# A nanobody against a Hyphomicrobiales carrier domain

The target is a carrier domain-containing protein from Hyphomicrobiales, possibly one domain of a longer chain. Carrier domains generally ferry covalently attached intermediates between enzymes. The binder is a nanobody, a single antibody domain, numbered here straight along its chain. Everything below, structures and outcomes alike, is computed; nothing has been measured in a lab.

Target sequence: MTDENLFEKVVDIINGEFPENDTEISRETIAEDVIGWDSMAHVSLIAMIEEAFDVRFSGAEIVNFENVGGLFEVLKEKLSKR

Starting nanobody: QVQLQESGGGLVQAGGSLRLSCAASGHTISDLYMGWFRQAPGKEREFVGAIRAKRGRTSYADSVKDRFTISRDNAKNTVYLEMNNLKPEDTAVYYCAASSSPRGVLFLEKYYDYWGQGTQVTVSS

Folding the sequences together gives this model.
Amino acid sequence: MTDENLFEKVVDIINGEFPENDTEISRETIAEDVIGWDSMAHVSLIAMIEEAFDVRFSGAEIVNFENVGGLFEVLKEKLSKR
Amino acid sequence: QVQLQESGGGLVQAGGSLRLSCAASGHTISDLYMGWFRQAPGKEREFVGAIRAKRGRTSYADSVKDRFTISRDNAKNTVYLEMNNLKPEDTAVYYCAASSSPRGVLFLEKYYDYWGQGTQVTVSS
């Protein structure tokens, strides 16, 4: 799976969790850019990503993602160590 | 209850094209995502592609990207899978599936609550 194909899957999960979103998701996207992405929705989104890719994020990772790119890079790291 | 019926399967030569249809009844599909999965003999069922309700966003398995196209016609309550440049490896039973919610992960079977009976696609070499 290429980096771009993996990123597309992450973007799909985000758009599925936030159906009101009308913006293009990029690596620079922050939660404030996406309608509905509050603290509770963030936790739900992370759980969906964990299930989709069979990975786990630490509590520190969950609260410290600055943007979608940061989430994506941590995901890639976890997938590379399987 | 949502009932799904696939049609359009058959035998086709490698390099050929087919269009599958999935007609839904019981509910409109305009607020649900719909997906296509396939199962070859002796293999696990695998994700092919899906289309979300809002904005018609699509997602595809890597193996079919750029060859398969999913579209929906909400007036006919129908989702289509246009398959081009078919290969023997595409031989499988193709299943249509629908969610009961606009939320979920498109490529995981557990997020689809309704399933069709499947239609056979056979690609000869």
């Amino acid at each position: 799976m290429t980096d771009e194909n993996l990123f597309e899957k992450v973007v799909d999960i985000i758009n599925g969790e936030f159906p009101e979103n009308d913006t293009e998701i990029s690596r620079e996207t922050i939660a404030e850019d996406v309608i509905g992405w509050d603290s509770m929705a963030h936790v739900s989104l992370i759980a969906m990503i964990e299930e989709a890719f069979d990975v786990r994020f630490s509590g520190a990772e969950i609260v410290n993602f600055e943007n979608v790119g940061g989430l994506f890079e941590v995901l890639k790291e976890k997938l590379s160590k399987r | 209850q949502v009932q799904l019926q696939e049609s359009g399967g058959g035998l086709v030569q490698a390099g050929g094209s087919l269009r599958l249809s999935c007609a839904a009844s019981g509910h409109t599909i305009s607020d649900l995502y719909m997906g296509w999965f396939r199962q070859a003999p002796g293999k696990e069922r695998e994700f092919v592609g899906a289309i979300r309700a809002k904005r018609g966003r699509t997602s595809y398995a890597d193996s079919v990207k750029d060859r398969f196209t999913i579209s929906r016609d909400n007036a006919k309550n129908t989702v289509y899978l246009e398959m081009n440049n078919l290969k023997p490896e595409d031989t499988a039973v193709y299943y249509c599936a629908a969610s009961s919610s606009p939320r979920g992960v498109l490529f995981l079977e557990k997020y689809y609550d309704y399933w069709g009976q499947g239609t056979q696609v056979t690609v000869s070499s």

The site spans two of the target's helices and the loop after the first. It is rich in acids, including Glu8, Asp12, Glu17, Glu20 and Glu51, with a greasy patch of Ile13, Met48, Ala52 and Phe53 among them. In the starting model, the binder's CDR2 brings Arg52 to the target's Asp12 and Lys54 to its Glu20. CDR3 lays Val105, Phe107 and Leu108 on the greasy patch, while Lys110 and Tyr111 reach Glu51. Each variant below is compared with the current lead, which at first is this starting design.

1. Is the double swap R55D plus L108Y an upgrade?
Prediction: No, a large downgrade, so the starting design remains the current lead. Arg55 in CDR2 hydrogen-bonds to the backbone of the target's Asn21 and touches its Asp22; Leu108 in CDR3 rests on the target's Ala52. The variant has no reliable modelled pose, so its new contacts are unknown. An acid at 55 would probably sit poorly beside the target's Asp22, but the two swaps can't be separated.

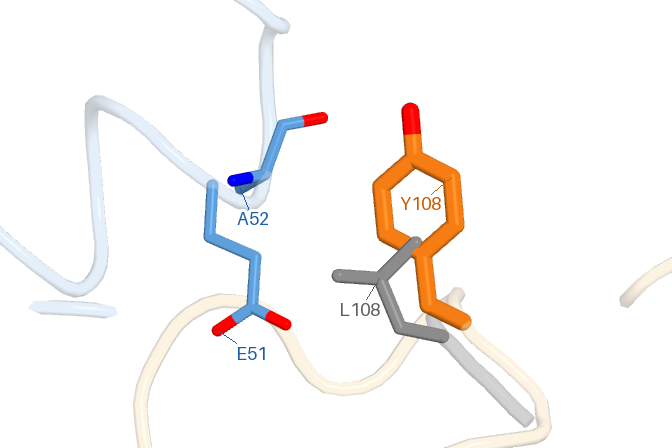
Close-up of L108Y laid onto the earlier design's pose, with the old side chain in gray, the new one in orange and the target's Glu51 and Ala52 in blue. The close-ups each come from a single predicted structure, whose polar contacts are dashed; some don't hold up in repeat predictions, and the text doesn't count them.

2. How would R52T change the binder's engagement with the target?
Prediction: It weakens engagement, and the current lead stays. Arg52, in CDR2, forms a salt bridge with the target's Asp12 and lies against its Gly16. Threonine is shorter and uncharged, so it cannot replace that salt bridge, which is a likely reason for the drop. The variant's own contacts are not confidently modelled.

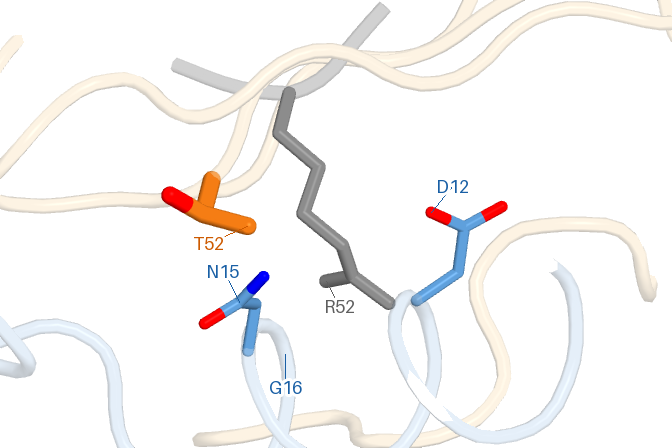
Close-up of R52T near the target's Asp12, Asn15 and Gly16.

3. Does the R55L variant outperform the current lead at binding?
Prediction: No, they perform about alike, and the swap is not carried forward. Leu55 gives up the arginine's hydrogen bond to the backbone of the target's Asn21 but still touches Asp22 next door. The inference is that this hydrogen bond adds little to predicted binding.

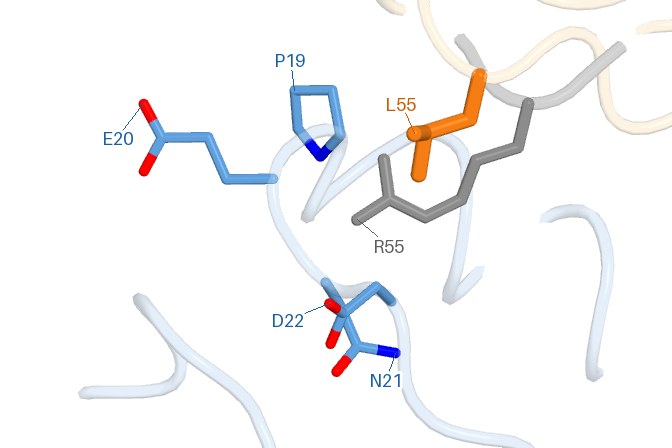
Close-up of R55L with the target's Pro19, Glu20, Asn21 and Asp22.

4. Say whether K54T hurts or helps the binder's binding to the target.
Prediction: Neither, to any clear degree; the current lead stays. Lys54, in CDR2, pairs with the target's Glu20 and rests on its Pro19. Threonine has no charge to offer Glu20 and only grazes Pro19. Losing a salt bridge at so little predicted cost suggests that this one, at the edge of the site, is worth little.

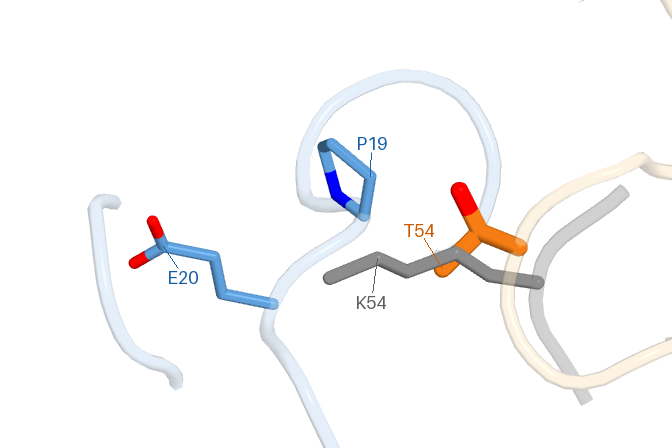
Close-up of K54T with the target's Pro19 and Glu20.

5. Where does the L106S variant stand relative to the current lead in terms of binding the target?
Prediction: Ahead of it, so L106S is carried forward. Leu106, in CDR3, sits against the target's Asp12, a greasy side chain facing a charged one. Ser106 hydrogen-bonds to that aspartate instead, a better match in polarity and a plausible reason for the gain. Nearby, the binder's Ser59 also picks up a hydrogen bond to Asp12, and Arg57 gains one to the backbone of the target's Thr23. Arg103 loses its hydrogen bond to the target's Ser44.

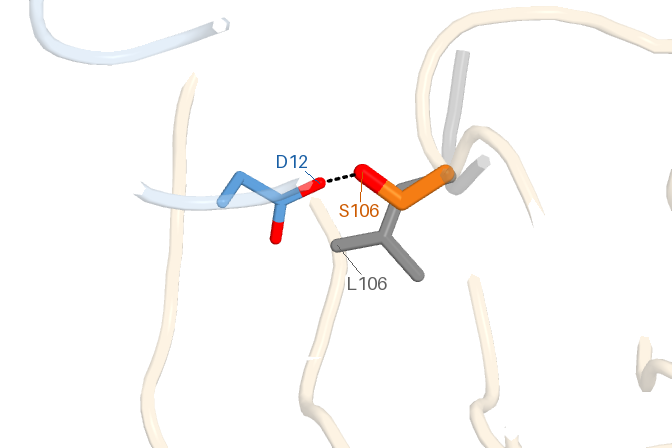
Close-up of L106S beside the target's Asp12.

6. Is S59N an upgrade?
Prediction: Yes, an upgrade, and S59N joins L106S in the current lead. Residue 59 lies at the end of CDR2, where serine already touches and hydrogen-bonds to the target's Asp12. Asparagine, larger but still polar and uncharged, makes the same kinds of contact. The listed contacts therefore don't explain the improvement.

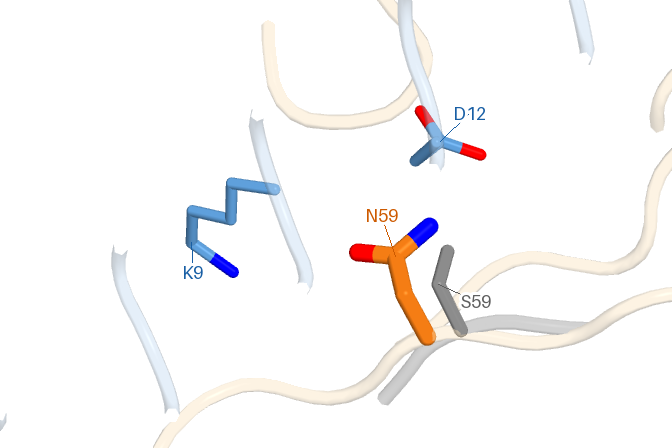
Close-up of S59N with the target's Lys9 and Asp12.

7. How would F107N change the binder's engagement with the target?
Prediction: It weakens engagement severely, and the current lead stays. Phe107, in CDR3, lies across the target's Lys9, Ile13 and Phe53. Asparagine is smaller and polar, a poor substitute on a greasy surface, which probably accounts for the loss. No trustworthy pose shows where Asn107 would go.

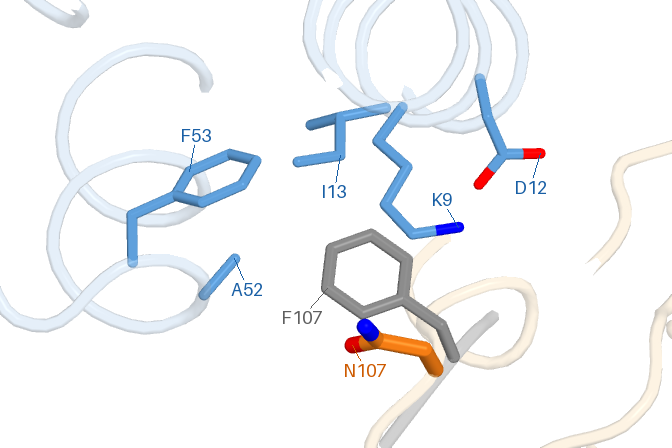
Close-up of F107N laid onto the earlier design's pose, with the target's Lys9, Asp12, Ile13, Ala52 and Phe53.

8. Does the variant carrying R52G and S106L outperform the current lead at binding?
Prediction: No, it underperforms by a wide margin, and neither swap is kept. In the lead, the binder's Arg52 and Ser106 both engage the target's Asp12, the arginine by salt bridge and hydrogen bond, the serine by hydrogen bond. Glycine and leucine have no side-chain group that can do either, so losing polar partners for Asp12 is a reasonable suspect. The pose is unreliable, and the pair does not show how the damage is shared.

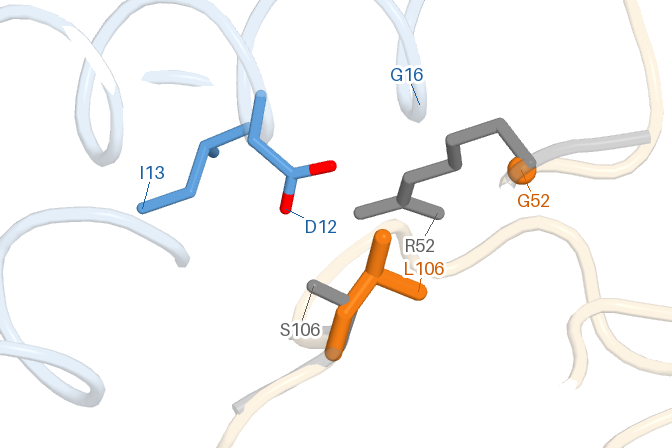
Close-up of R52G and S106L laid onto the earlier design's pose, with the target's Asp12, Ile13 and Gly16.

9. Say whether S106D hurts or helps the binder's binding to the target.
Prediction: It hurts, and badly; serine stays at 106 in the current lead. Ser106 hydrogen-bonds to the target's Asp12. Aspartate is polar too, but it normally carries a negative charge, as Asp12 does, so repulsion is the likely problem. The model does not settle on a dependable pose for the variant.

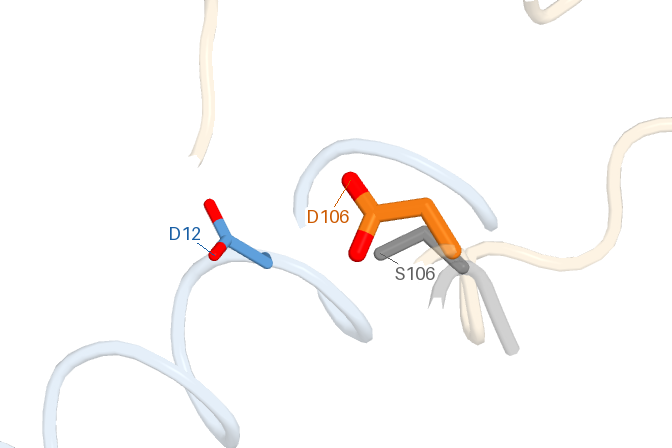
Close-up of S106D facing the target's Asp12.

10. Where does the Y111I variant stand relative to the current lead in terms of binding the target?
Prediction: Far behind it, so the swap is dropped. Tyr111, late in CDR3, does two jobs: it rests on the target's Met48 and hydrogen-bonds to its Glu51. Isoleucine is greasy enough for the methionine but has no polar group for the glutamate, which may be why it fails. Its actual contacts remain uncertain.

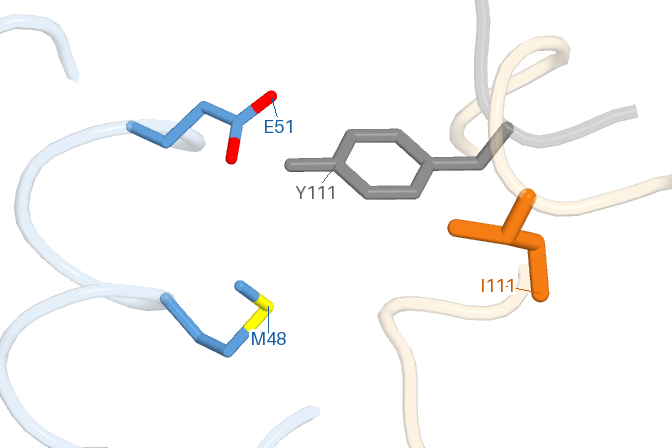
Close-up of Y111I with the target's Met48 and Glu51.

11. Is S106A an upgrade?
Prediction: No, a downgrade, though a milder one than S106D; the current lead stays. Alanine is close to serine in size but lacks the hydroxyl, and it only grazes the target's Asp12. The binder's Arg52 also loses its hydrogen bond to the Asp12 backbone, while Asn59 gains one to the target's Lys9. The lost hydrogen bond at 106 is the simplest explanation.

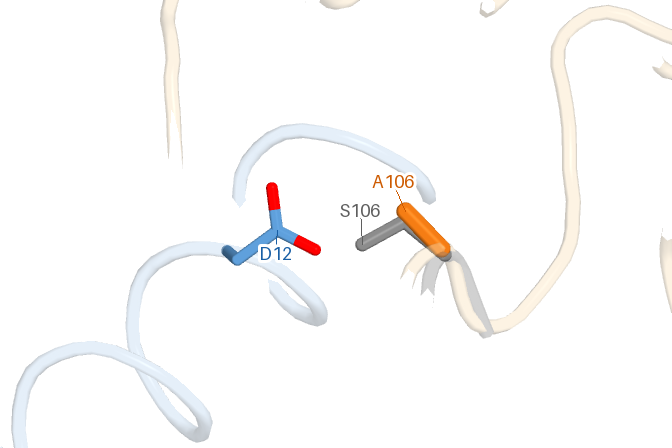
Close-up of S106A beside the target's Asp12.

12. How would G104V change the binder's engagement with the target?
Prediction: It weakens engagement greatly, and the current lead stays. Gly104, in CDR3, has only a marginal contact with the target's Met48, so lost contacts don't explain the result. Valine is bulkier and restricts the backbone more than glycine does, so it may disturb the loop that presents the neighboring residues. That remains a guess, because the variant lacks a confident pose.

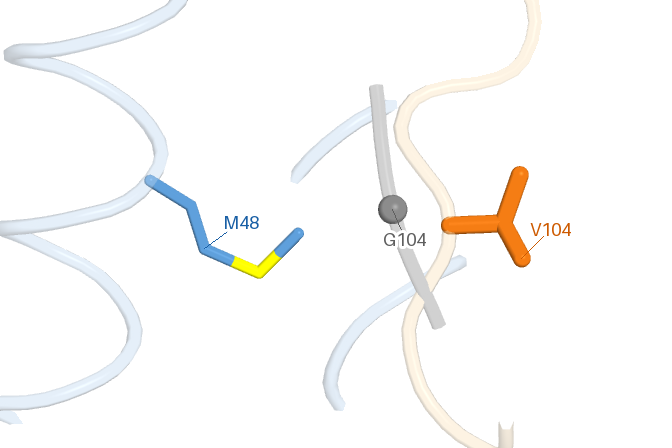
Close-up of G104V near the target's Met48.

13. Does the variant carrying R55K and R57H outperform the current lead at binding?
Prediction: Yes, it outperforms, and both swaps are carried forward. Lys55 leaves the target's Asn21 and Asp22 and settles against its Glu20, where opposite charges suit each other. His57 still touches the target's Asn15 and now hydrogen-bonds to it, giving up the arginine's bonds to the backbone of Asn21 and Thr23. Elsewhere in the binder, Arg52 adds contact with Asn15, and the backbone of Ser106 adds a hydrogen bond to Asp12. Which swap brings the gain is unresolved.

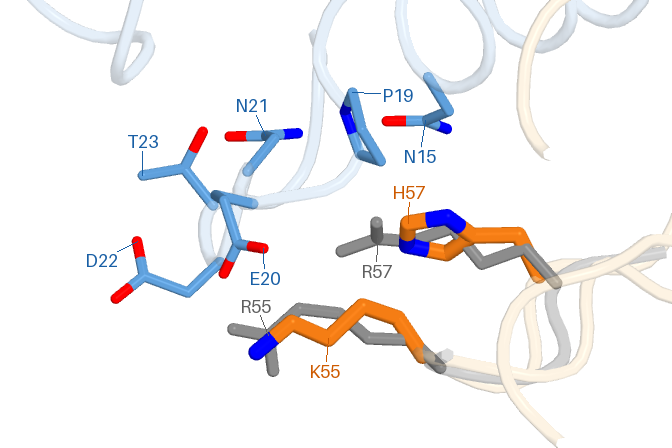
Close-up of R55K and R57H with the target's Asn15, Pro19, Glu20, Asn21, Asp22 and Thr23.

14. Say whether K55Y together with P102H hurts or helps the binder's binding to the target.
Prediction: Neither; the variant is about level, so Lys55 and Pro102 stay in the current lead. Tyr55 spreads over the target's Glu20, Asn21 and Asp22, and His102, in CDR3, reaches Pro19. Meanwhile the binder's His57 trades its hydrogen bond to Asn15 for one to the backbone of Asn21. More contact does not bring better predicted binding here, perhaps because the gains and losses offset each other.

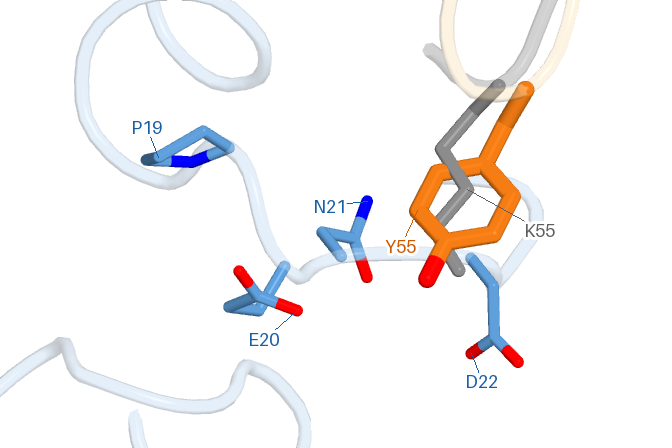
Close-up of K55Y with the target's Pro19, Glu20, Asn21 and Asp22.

15. Where does the F107L variant stand relative to the current lead in terms of binding the target?
Prediction: Far behind it, and phenylalanine stays. Leucine is greasy, so polarity cannot be the complaint this time. It is smaller than phenylalanine and has no aromatic ring, which suggests that the ring's breadth matters against the target's Lys9, Ile13 and Phe53. The variant's pose is too uncertain to check this.

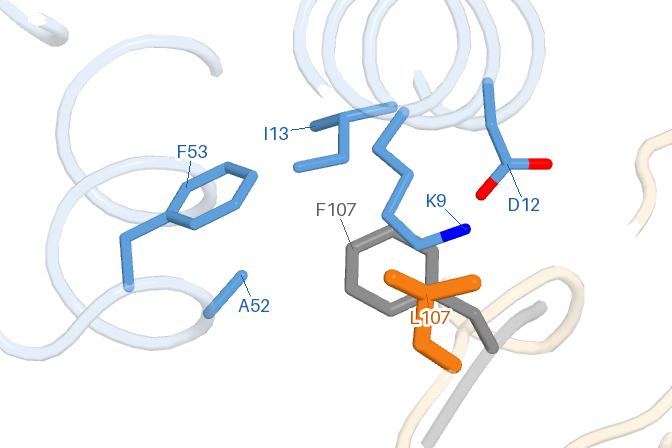
Close-up of F107L laid onto the earlier design's pose, with the target's Lys9, Asp12, Ile13, Ala52 and Phe53.

16. Is F107A an upgrade?
Prediction: No, a steep downgrade, and the current lead is unchanged. Alanine removes nearly all of the side chain that covers the target's Lys9, Ile13 and Phe53. The likely cause is lost greasy contact, although once more there is no dependable pose to confirm it.

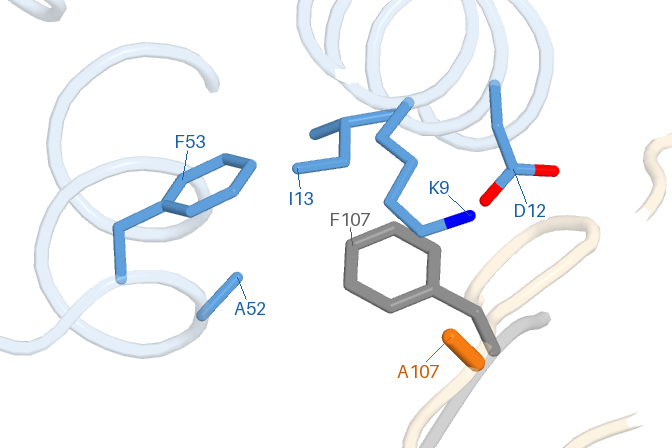
Close-up of F107A laid onto the earlier design's pose, with the target's Lys9, Asp12, Ile13, Ala52 and Phe53.

The overall best is the variant from paragraph 13, which carries R55K, R57H, S59N and L106S. It is predicted to bind far better than the starting design.

Final nanobody: QVQLQESGGGLVQAGGSLRLSCAASGHTISDLYMGWFRQAPGKEREFVGAIRAKKGHTNYADSVKDRFTISRDNAKNTVYLEMNNLKPEDTAVYYCAASSSPRGVSFLEKYYDYWGQGTQVTVSS

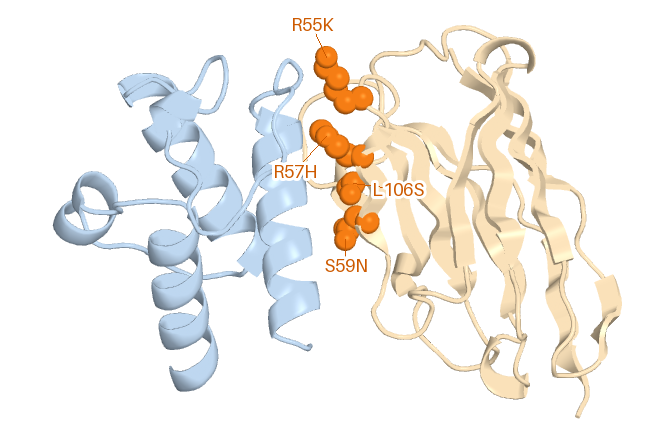
The whole final complex, with the target in pale blue, the binder in pale orange and the side chains that differ from the start as orange spheres.

## What this target wants from a binder

The predictions favor a broad aromatic side chain at binder position 107, over the target's Lys9, Ile13 and Phe53. Asparagine, leucine and alanine all fail badly there. They also favor tyrosine at 111, which combines contact with Met48 and a hydrogen bond to Glu51.

The target's Asp12 wants polar or positive company. Arginine at 52 beats threonine, and serine at 106 beats leucine, alanine and especially aspartate. Asparagine at 59 is preferred to serine, for reasons the contacts don't reveal.

The CDR2 edge near the target's Glu20 to Asp22 is more forgiving. Position 54 tolerates threonine, and 55 tolerates leucine. Lysine at 55 and histidine at 57 help as a pair, with the credit unassigned.

What to avoid: an acid at 106, a smaller side chain at 107 and valine at 104. An acid at 55 is suspect too, though it was tried only alongside L108Y. The binder's Lys65, Arg103 and Lys110 pair with target acids in the final model, but no variant tests them, so keeping them is a sensible default rather than a demonstrated need.